Interviewer: How does the starting design, a 71-residue minibinder, sit on its target, a histidine kinase or one domain of it?

The target is MARVLIVDDEFGIAELLDAVLSDDGHAVATAANGRQGLARVAADPPDLIFLDFMMPVMDGPAMLAALAGDPGTRGIPVVLMSSMPEETVRERAGGHAAFLRKPFRLKQVRDLVAALAPRDE

The starting binder is MSLLEEFERYLRENPSPETIEFEREYNKIKSPRNRSLMMKIVLRIFGKGGMNKEILKWLISILREMREEEQ

The predicted pose of the binder on its target:
């Protein structure tokens, strides 16, 4: 069991990830933008973050930079999500643990959680 | 009317290549766990008004992924 935060403003994506990871027995929280995401991290630090690249209010790169700037949060692995190619994303973002291109397969999501979330045995 | 009954009505009242293909692929899933998971996904999305052509296409691809894993 891992604590996973999903930060994505797009209907469908957050709901799908929530359903899948909750069904696998993980504790899931969601946020609709980077500002809300940072507030949730502060209130209840997750083990892993799935972070959308493009969002209103505070986008993915801005939230990633804020997490990296705080010693209390810079250790949390972040998976960046985007419909754009990774090379395009890397022009604006760095320091993420993995990249997940939309649309993605459930296996990709599950493999990332297994690889990046701490073991809870 | 339950949310499930509303979604079933949505499929009947909005025939499209995507809704027809979704229903066809869903009916091929044999795993009770996979069927339940897909319906949880659908109802969360549908209940918030987020069902559209692009989401249906993605759900169809997930159904195909589920079938591959069942083999």

Designer: The structures and binding outcomes here are all computed, with none measured in a lab. The binder uses two helices. Helix 3 sets R33, K40, R44 and K48 against an acidic stretch formed by the target's E15, D18, D23 and D24. Helix 4 lays W58 and I62 on a hydrophobic patch around the target's L16, F104 and L106. Further along, binder E65 hydrogen-bonds to the backbone of the target's L106 and K107.

Interviewer: What happens with E65D in the binder?

Designer: Predicted affinity is lower than for the parent, meaning the best design so far. Aspartate keeps the charge and forms a salt bridge with the target's R105, but loses the backbone hydrogen bonds. Being a carbon shorter, it probably cannot reach them.

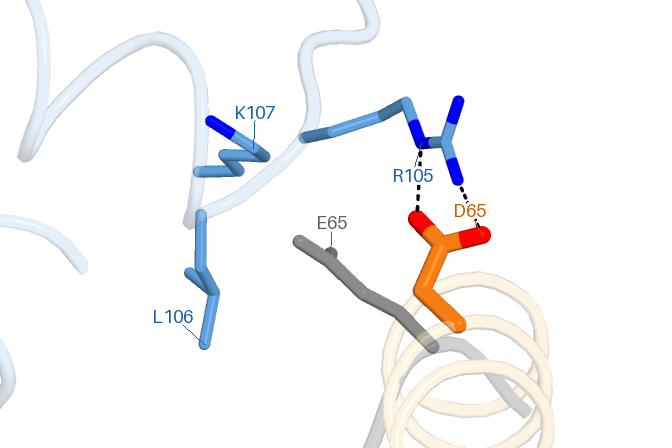
E65D, with the old side chain in gray, the new one in orange, and the target's R105, L106 and K107 in blue. Here and below, any dashes link polar atoms that lie close in one sampled model; the description keeps to bonds found in a majority of the models.

Interviewer: And R44A, I45V, K48R and E65R together?

Designer: That variant is predicted to destabilize the complex greatly. It has no reliable placement, so its contacts are unknown. Alanine cannot keep R44's salt bridge to the target's D18, and arginine cannot accept hydrogen bonds as E65 does, but no single change can be blamed.

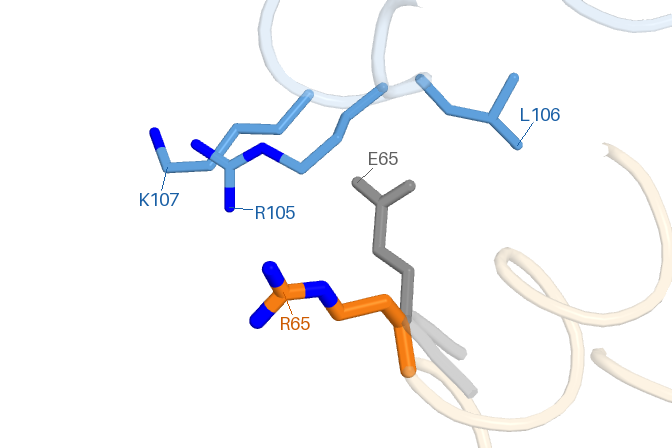
E65R beside the target's R105, L106 and K107.

Interviewer: What about E65W alone?

Designer: Predicted affinity is much lower. Tryptophan lies against the target's F104 and R105, but the bonds to the L106 and K107 backbone disappear. A broad ring seems a poor substitute for a carboxylate there.

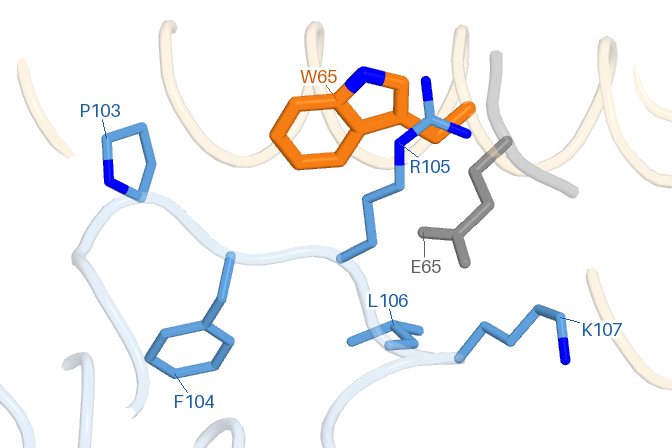
E65W with the target's P103 through K107.

Interviewer: How does L59A with E65T fare?

Designer: The pair is predicted to destabilize the complex severely, and the binder's position becomes uncertain. L59, on helix 4, only grazes the target's L16 in the parent. Threonine is probably too short to replace E65, though trimming the leucine could also matter.

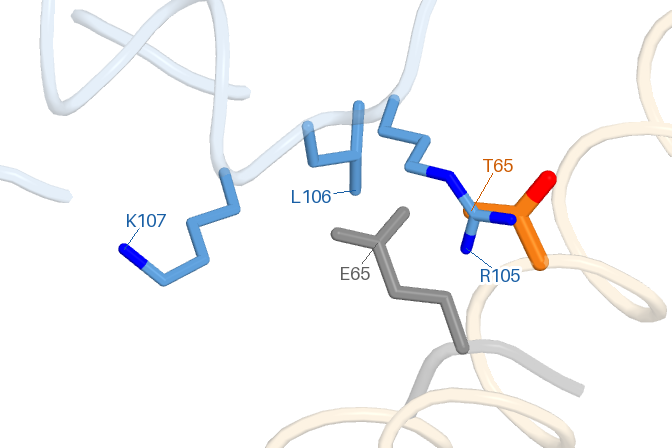
E65T near the target's R105, L106 and K107.

Interviewer: What do R44H and E68Q do?

Designer: They lower predicted affinity. Histidine still rests on the target's E15 and A19 but loses the salt bridge to D18. On helix 4, glutamine gives up E68's bridge to the target's R105. Each change removes a charge pair, so either could contribute.

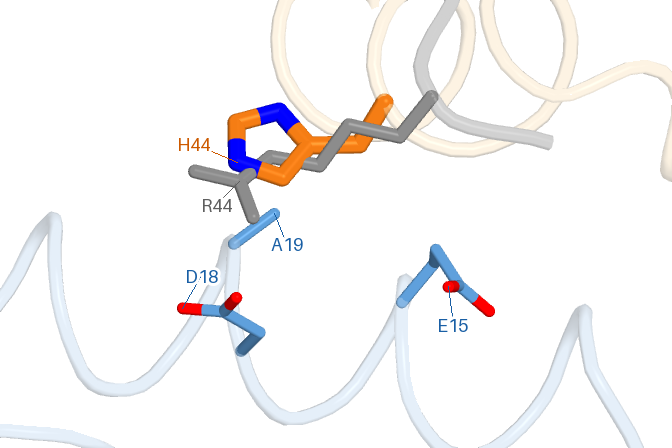
R44H with the target's E15, D18 and A19.

Interviewer: And E65V?

Designer: Predicted affinity is far lower. Valine touches the target's R105, but its side chain cannot hydrogen-bond to the backbone beyond, and binder E68 loses its salt bridge too. Taken with aspartate and tryptophan, this suggests the site needs both glutamate's reach and its acceptor oxygens.

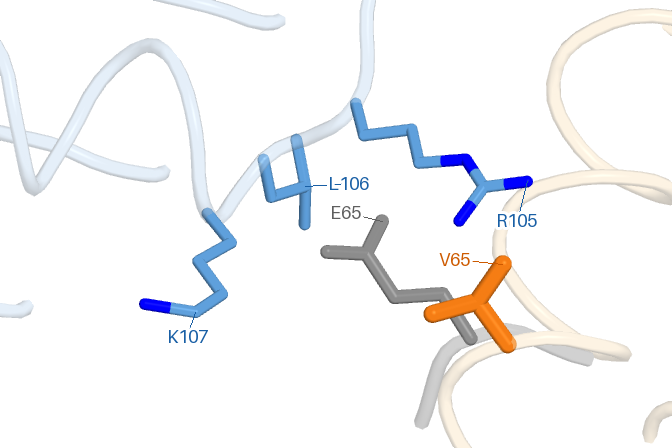
E65V next to the target's R105, L106 and K107.

Interviewer: What comes of K40E, R44H, K48T and I62M?

Designer: They are predicted to destabilize the complex sharply, leaving no dependable arrangement to inspect. The helix 3 changes remove positive charges that pair with the target's D23, D18 and E15, and K40E may add repulsion. The effect of I62M cannot be separated out.

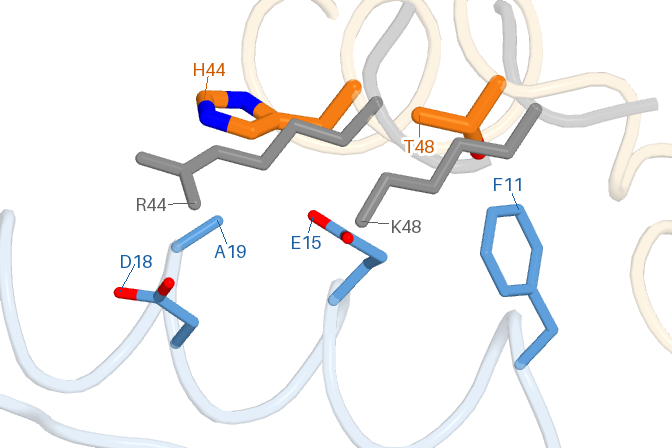
R44H and K48T with the target's F11, E15, D18 and A19.

Interviewer: What about I55M?

Designer: Predicted affinity is higher, and this variant becomes the parent. Isoleucine on helix 4 hardly reaches the target's G12, whereas methionine settles against it. Glycine has no side chain, so a longer, flexible partner plausibly fills the space above it. Binder W58 also gains contact with the target's K102.

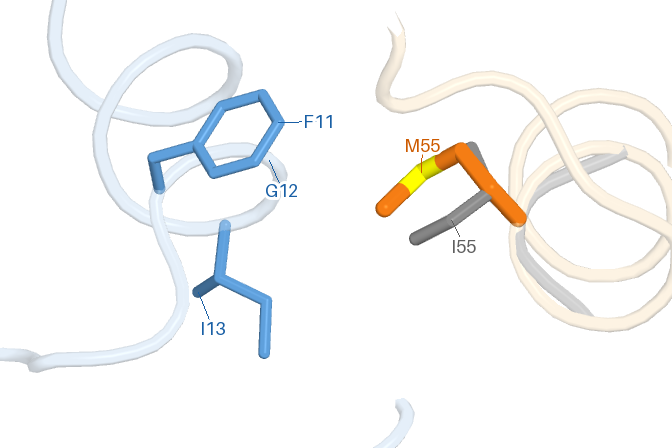
I55M beside the target's F11, G12 and I13.

Interviewer: And S61L?

Designer: Predicted affinity is essentially unchanged, so the parent keeps serine. That helix 4 residue has no consistent partner, while leucine meets the target's P103. An added contact does not necessarily bring a gain.

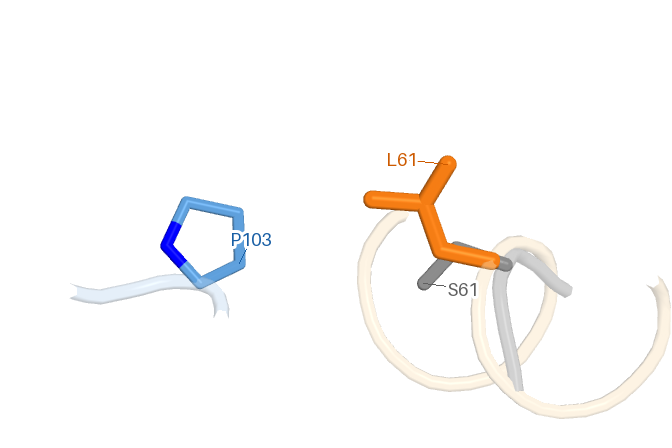
S61L with the target's P103.

Interviewer: How about Y26F, R44K, W58H and S61L together?

Designer: This variant is predicted to stabilize the complex, and all four changes carry forward. K44 preserves the salt bridges that arginine makes in the parent to the target's E15 and D18. H58 loses the target's I13 and K102 but, like tryptophan, contacts L16, P103 and F104 and hydrogen-bonds to the F104 backbone. L61 reaches the target's P103 and R105, while F26, on helix 2, makes no lasting contact. These contacts do not reveal where the gain comes from.

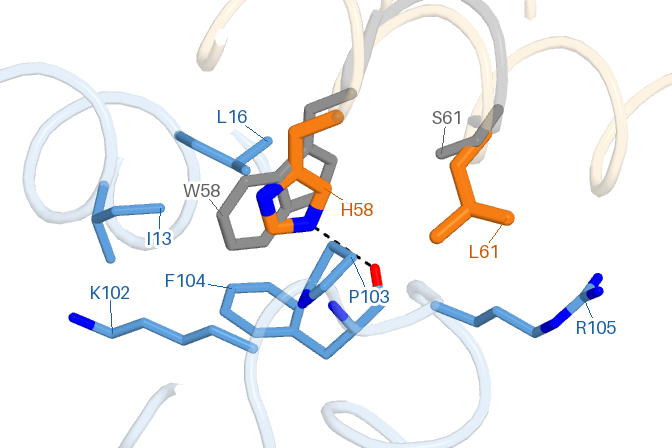
W58H and S61L with the target's I13, L16 and K102 through R105.

Interviewer: What follows from L37Y and K48M?

Designer: Predicted affinity is much lower. On helix 3, tyrosine still touches the target's D23 and methionine its F11, but the salt bridge from position 48 to the target's E15 is gone. Binder R33 and K40 also lose bridges to the target's D24 and D23. Weaker charge pairing is a plausible cause.

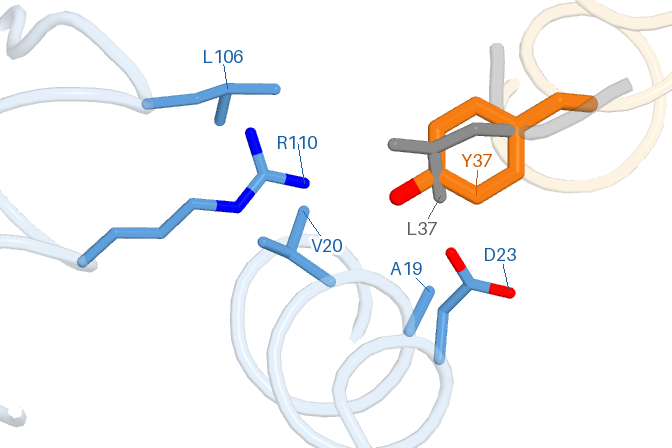
L37Y among the target's A19, V20, D23, L106 and R110.

Interviewer: And L37M, K44A, E65L and E68Y?

Designer: Together they are predicted to destabilize the complex greatly. No trustworthy bound structure emerges, but the changes remove the groups that bond to the target's E15, D18 and R105 and to its L106 and K107 backbone, which may explain the loss.

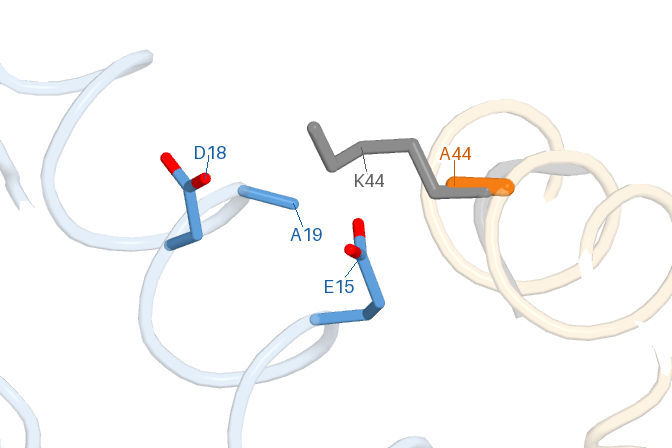
K44A with the target's E15, D18 and A19.

Interviewer: What does H58E do?

Designer: It leaves predicted affinity far lower. Glutamate still hydrogen-bonds to the target's F104 backbone and touches P103, but no longer nestles against L16 or F104. Some helix 3 contacts go too. A negative charge probably suits this hydrophobic patch poorly, even with a hydrogen bond.

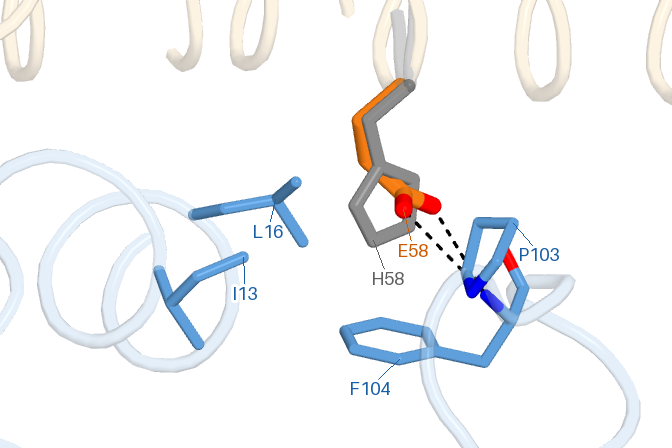
H58E beside the target's I13, L16, P103 and F104.

Interviewer: How do I45T, K48W, M55N and L61Y fare?

Designer: They are predicted to destabilize the complex substantially. T45 stays on the target's G12, and Y61 adds contact with its F104. However, N55 trades contact with the target's G12 and I13 for a hydrogen bond to the F11 backbone, and neither W48 nor K44 forms a salt bridge with the target's E15. Those losses may outweigh the additions.

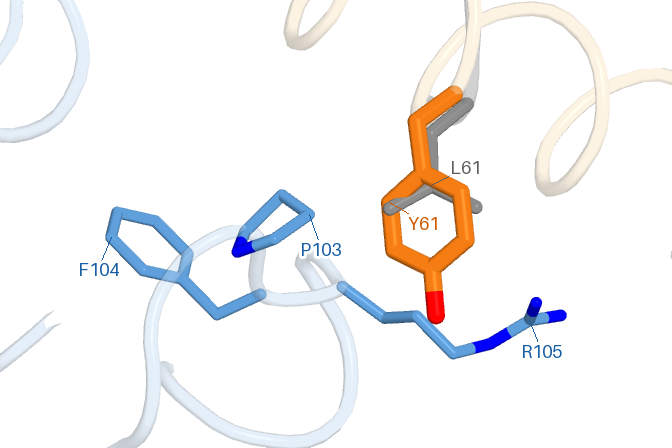
L61Y with the target's P103, F104 and R105.

Interviewer: What about G50A and E54K?

Designer: Predicted affinity is higher, making this the new parent. In the loop between helices 3 and 4, alanine rests on the target's F11, which glycine only brushes. On helix 4, lysine replaces a glutamate with no regular target partner and forms a salt bridge to the target's E10. Either change could help, even though binder R33 loses its bridge to the target's D24.

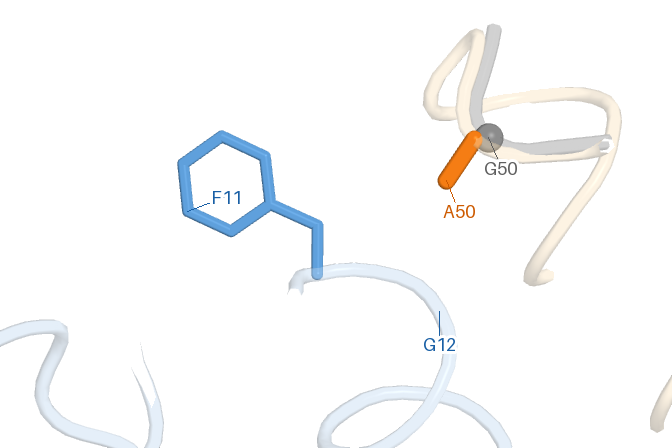
G50A near the target's F11 and G12.

Interviewer: And K54R?

Designer: Predicted affinity stays about level, and lysine is retained. Arginine makes the same salt bridge to the target's E10, suggesting that either positive side chain serves here.

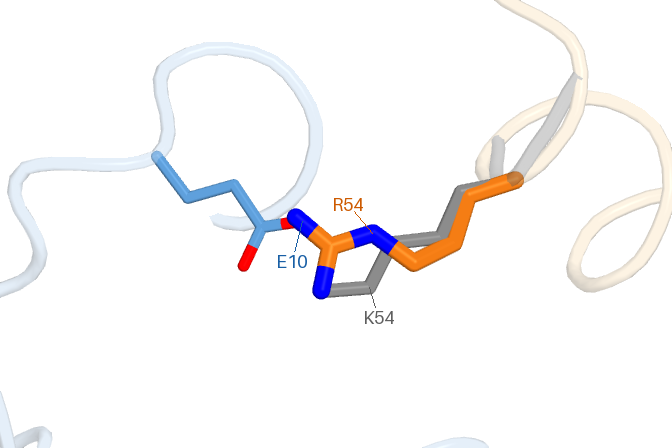
K54R with the target's E10.

Interviewer: What happens with R33V, K44T, L59E and L61F?

Designer: This variant is predicted to destabilize the complex severely, and how it would sit is unclear. It removes the charges that pair with the target's D23, E15 and D18, puts an acid near its hydrophobic L16, and enlarges the residue facing its P103. Their separate effects are unknown.

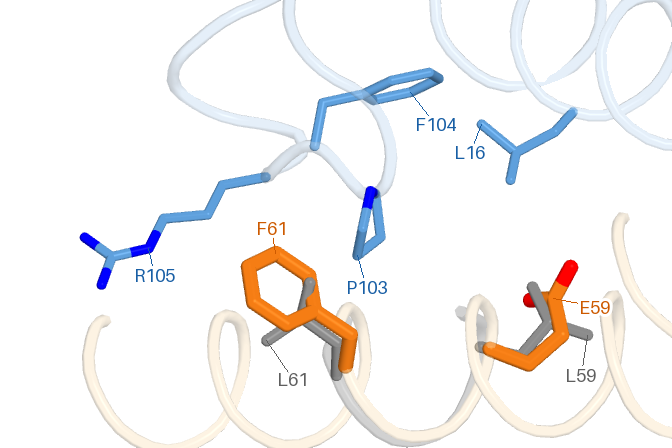
L61F and L59E with the target's L16, P103, F104 and R105.

Interviewer: How does H58M compare?

Designer: Predicted affinity is lower, so histidine stays. Methionine covers the target's L16, P103 and F104 and adds I13, but loses the hydrogen bond to the F104 backbone. Glutamate keeps such a bond and loses hydrophobic contact, so the position appears to need both.

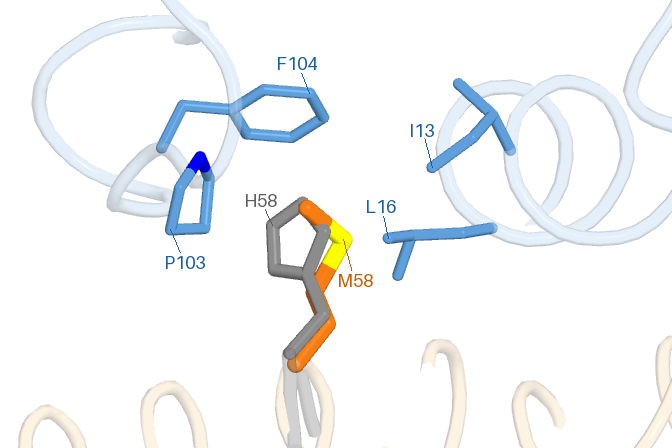
H58M beside the target's I13, L16, P103 and F104.

Interviewer: And K48N, M55Y, L61F and I62Y?

Designer: Predicted affinity is far lower, with no credible placement on the target. In the parent, M55 fits against the target's G12 and I13, L61 against P103, and I62 against L16 and L106. Aromatic rings might crowd those surfaces, and K48N removes a positive charge near the target's E15, but that is conjecture.

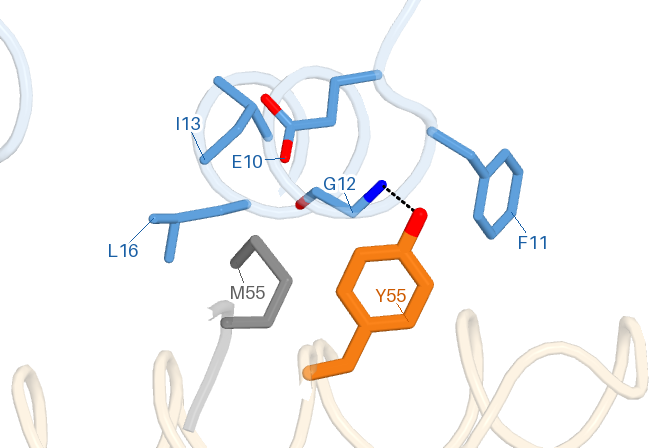
M55Y with the target's E10 through I13 and L16.

Interviewer: Which design is best overall?

Designer: The one carrying Y26F, R44K, G50A, E54K, I55M, W58H and S61L. Its predicted affinity is much higher than the starting design's, and its interface is modelled with confidence.

Its sequence is MSLLEEFERYLRENPSPETIEFEREFNKIKSPRNRSLMMKIVLKIFGKGAMNKKMLKHLILILREMREEEQ

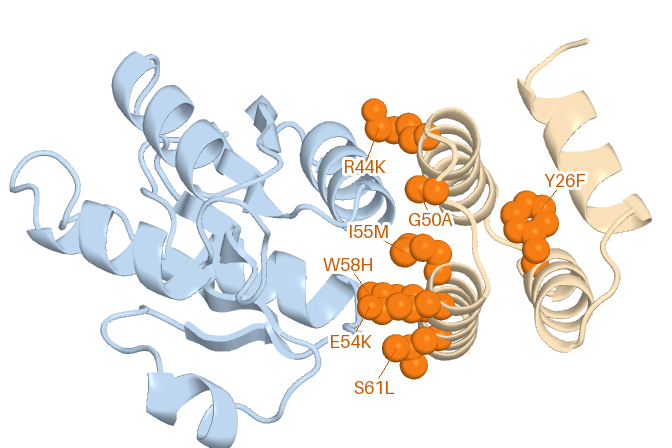
The whole final complex, with the target in pale blue, the binder in pale orange, and side chains that differ from the start as orange spheres.

Interviewer: So what does this target want from a binder?

Designer: The predictions favor glutamate at binder position 65, reaching the backbone of the target's L106 and K107. At 58 they favor a ring that can hydrogen-bond, such as histidine or tryptophan, covering the target's L16, P103 and F104 while bonding to the F104 backbone. Methionine suits 55, over the target's G12 and I13. These positions have the clearest support from single changes.

The evidence for charge comes mostly from combined changes. It favors positive side chains along helix 3, at 33, 40, 44 and 48, facing the target's acidic stretch, and lysine or arginine at 54 opposite its E10. The best design also pairs E68 with the target's R105 and fills out the interface with nonpolar L37, I41, I45, A50, L61 and I62, though none is shown to help on its own.

The predictions disfavor shortening E65 or making it hydrophobic, putting an acid at 58 or giving up its hydrogen bond, and stripping positive charge from helix 3.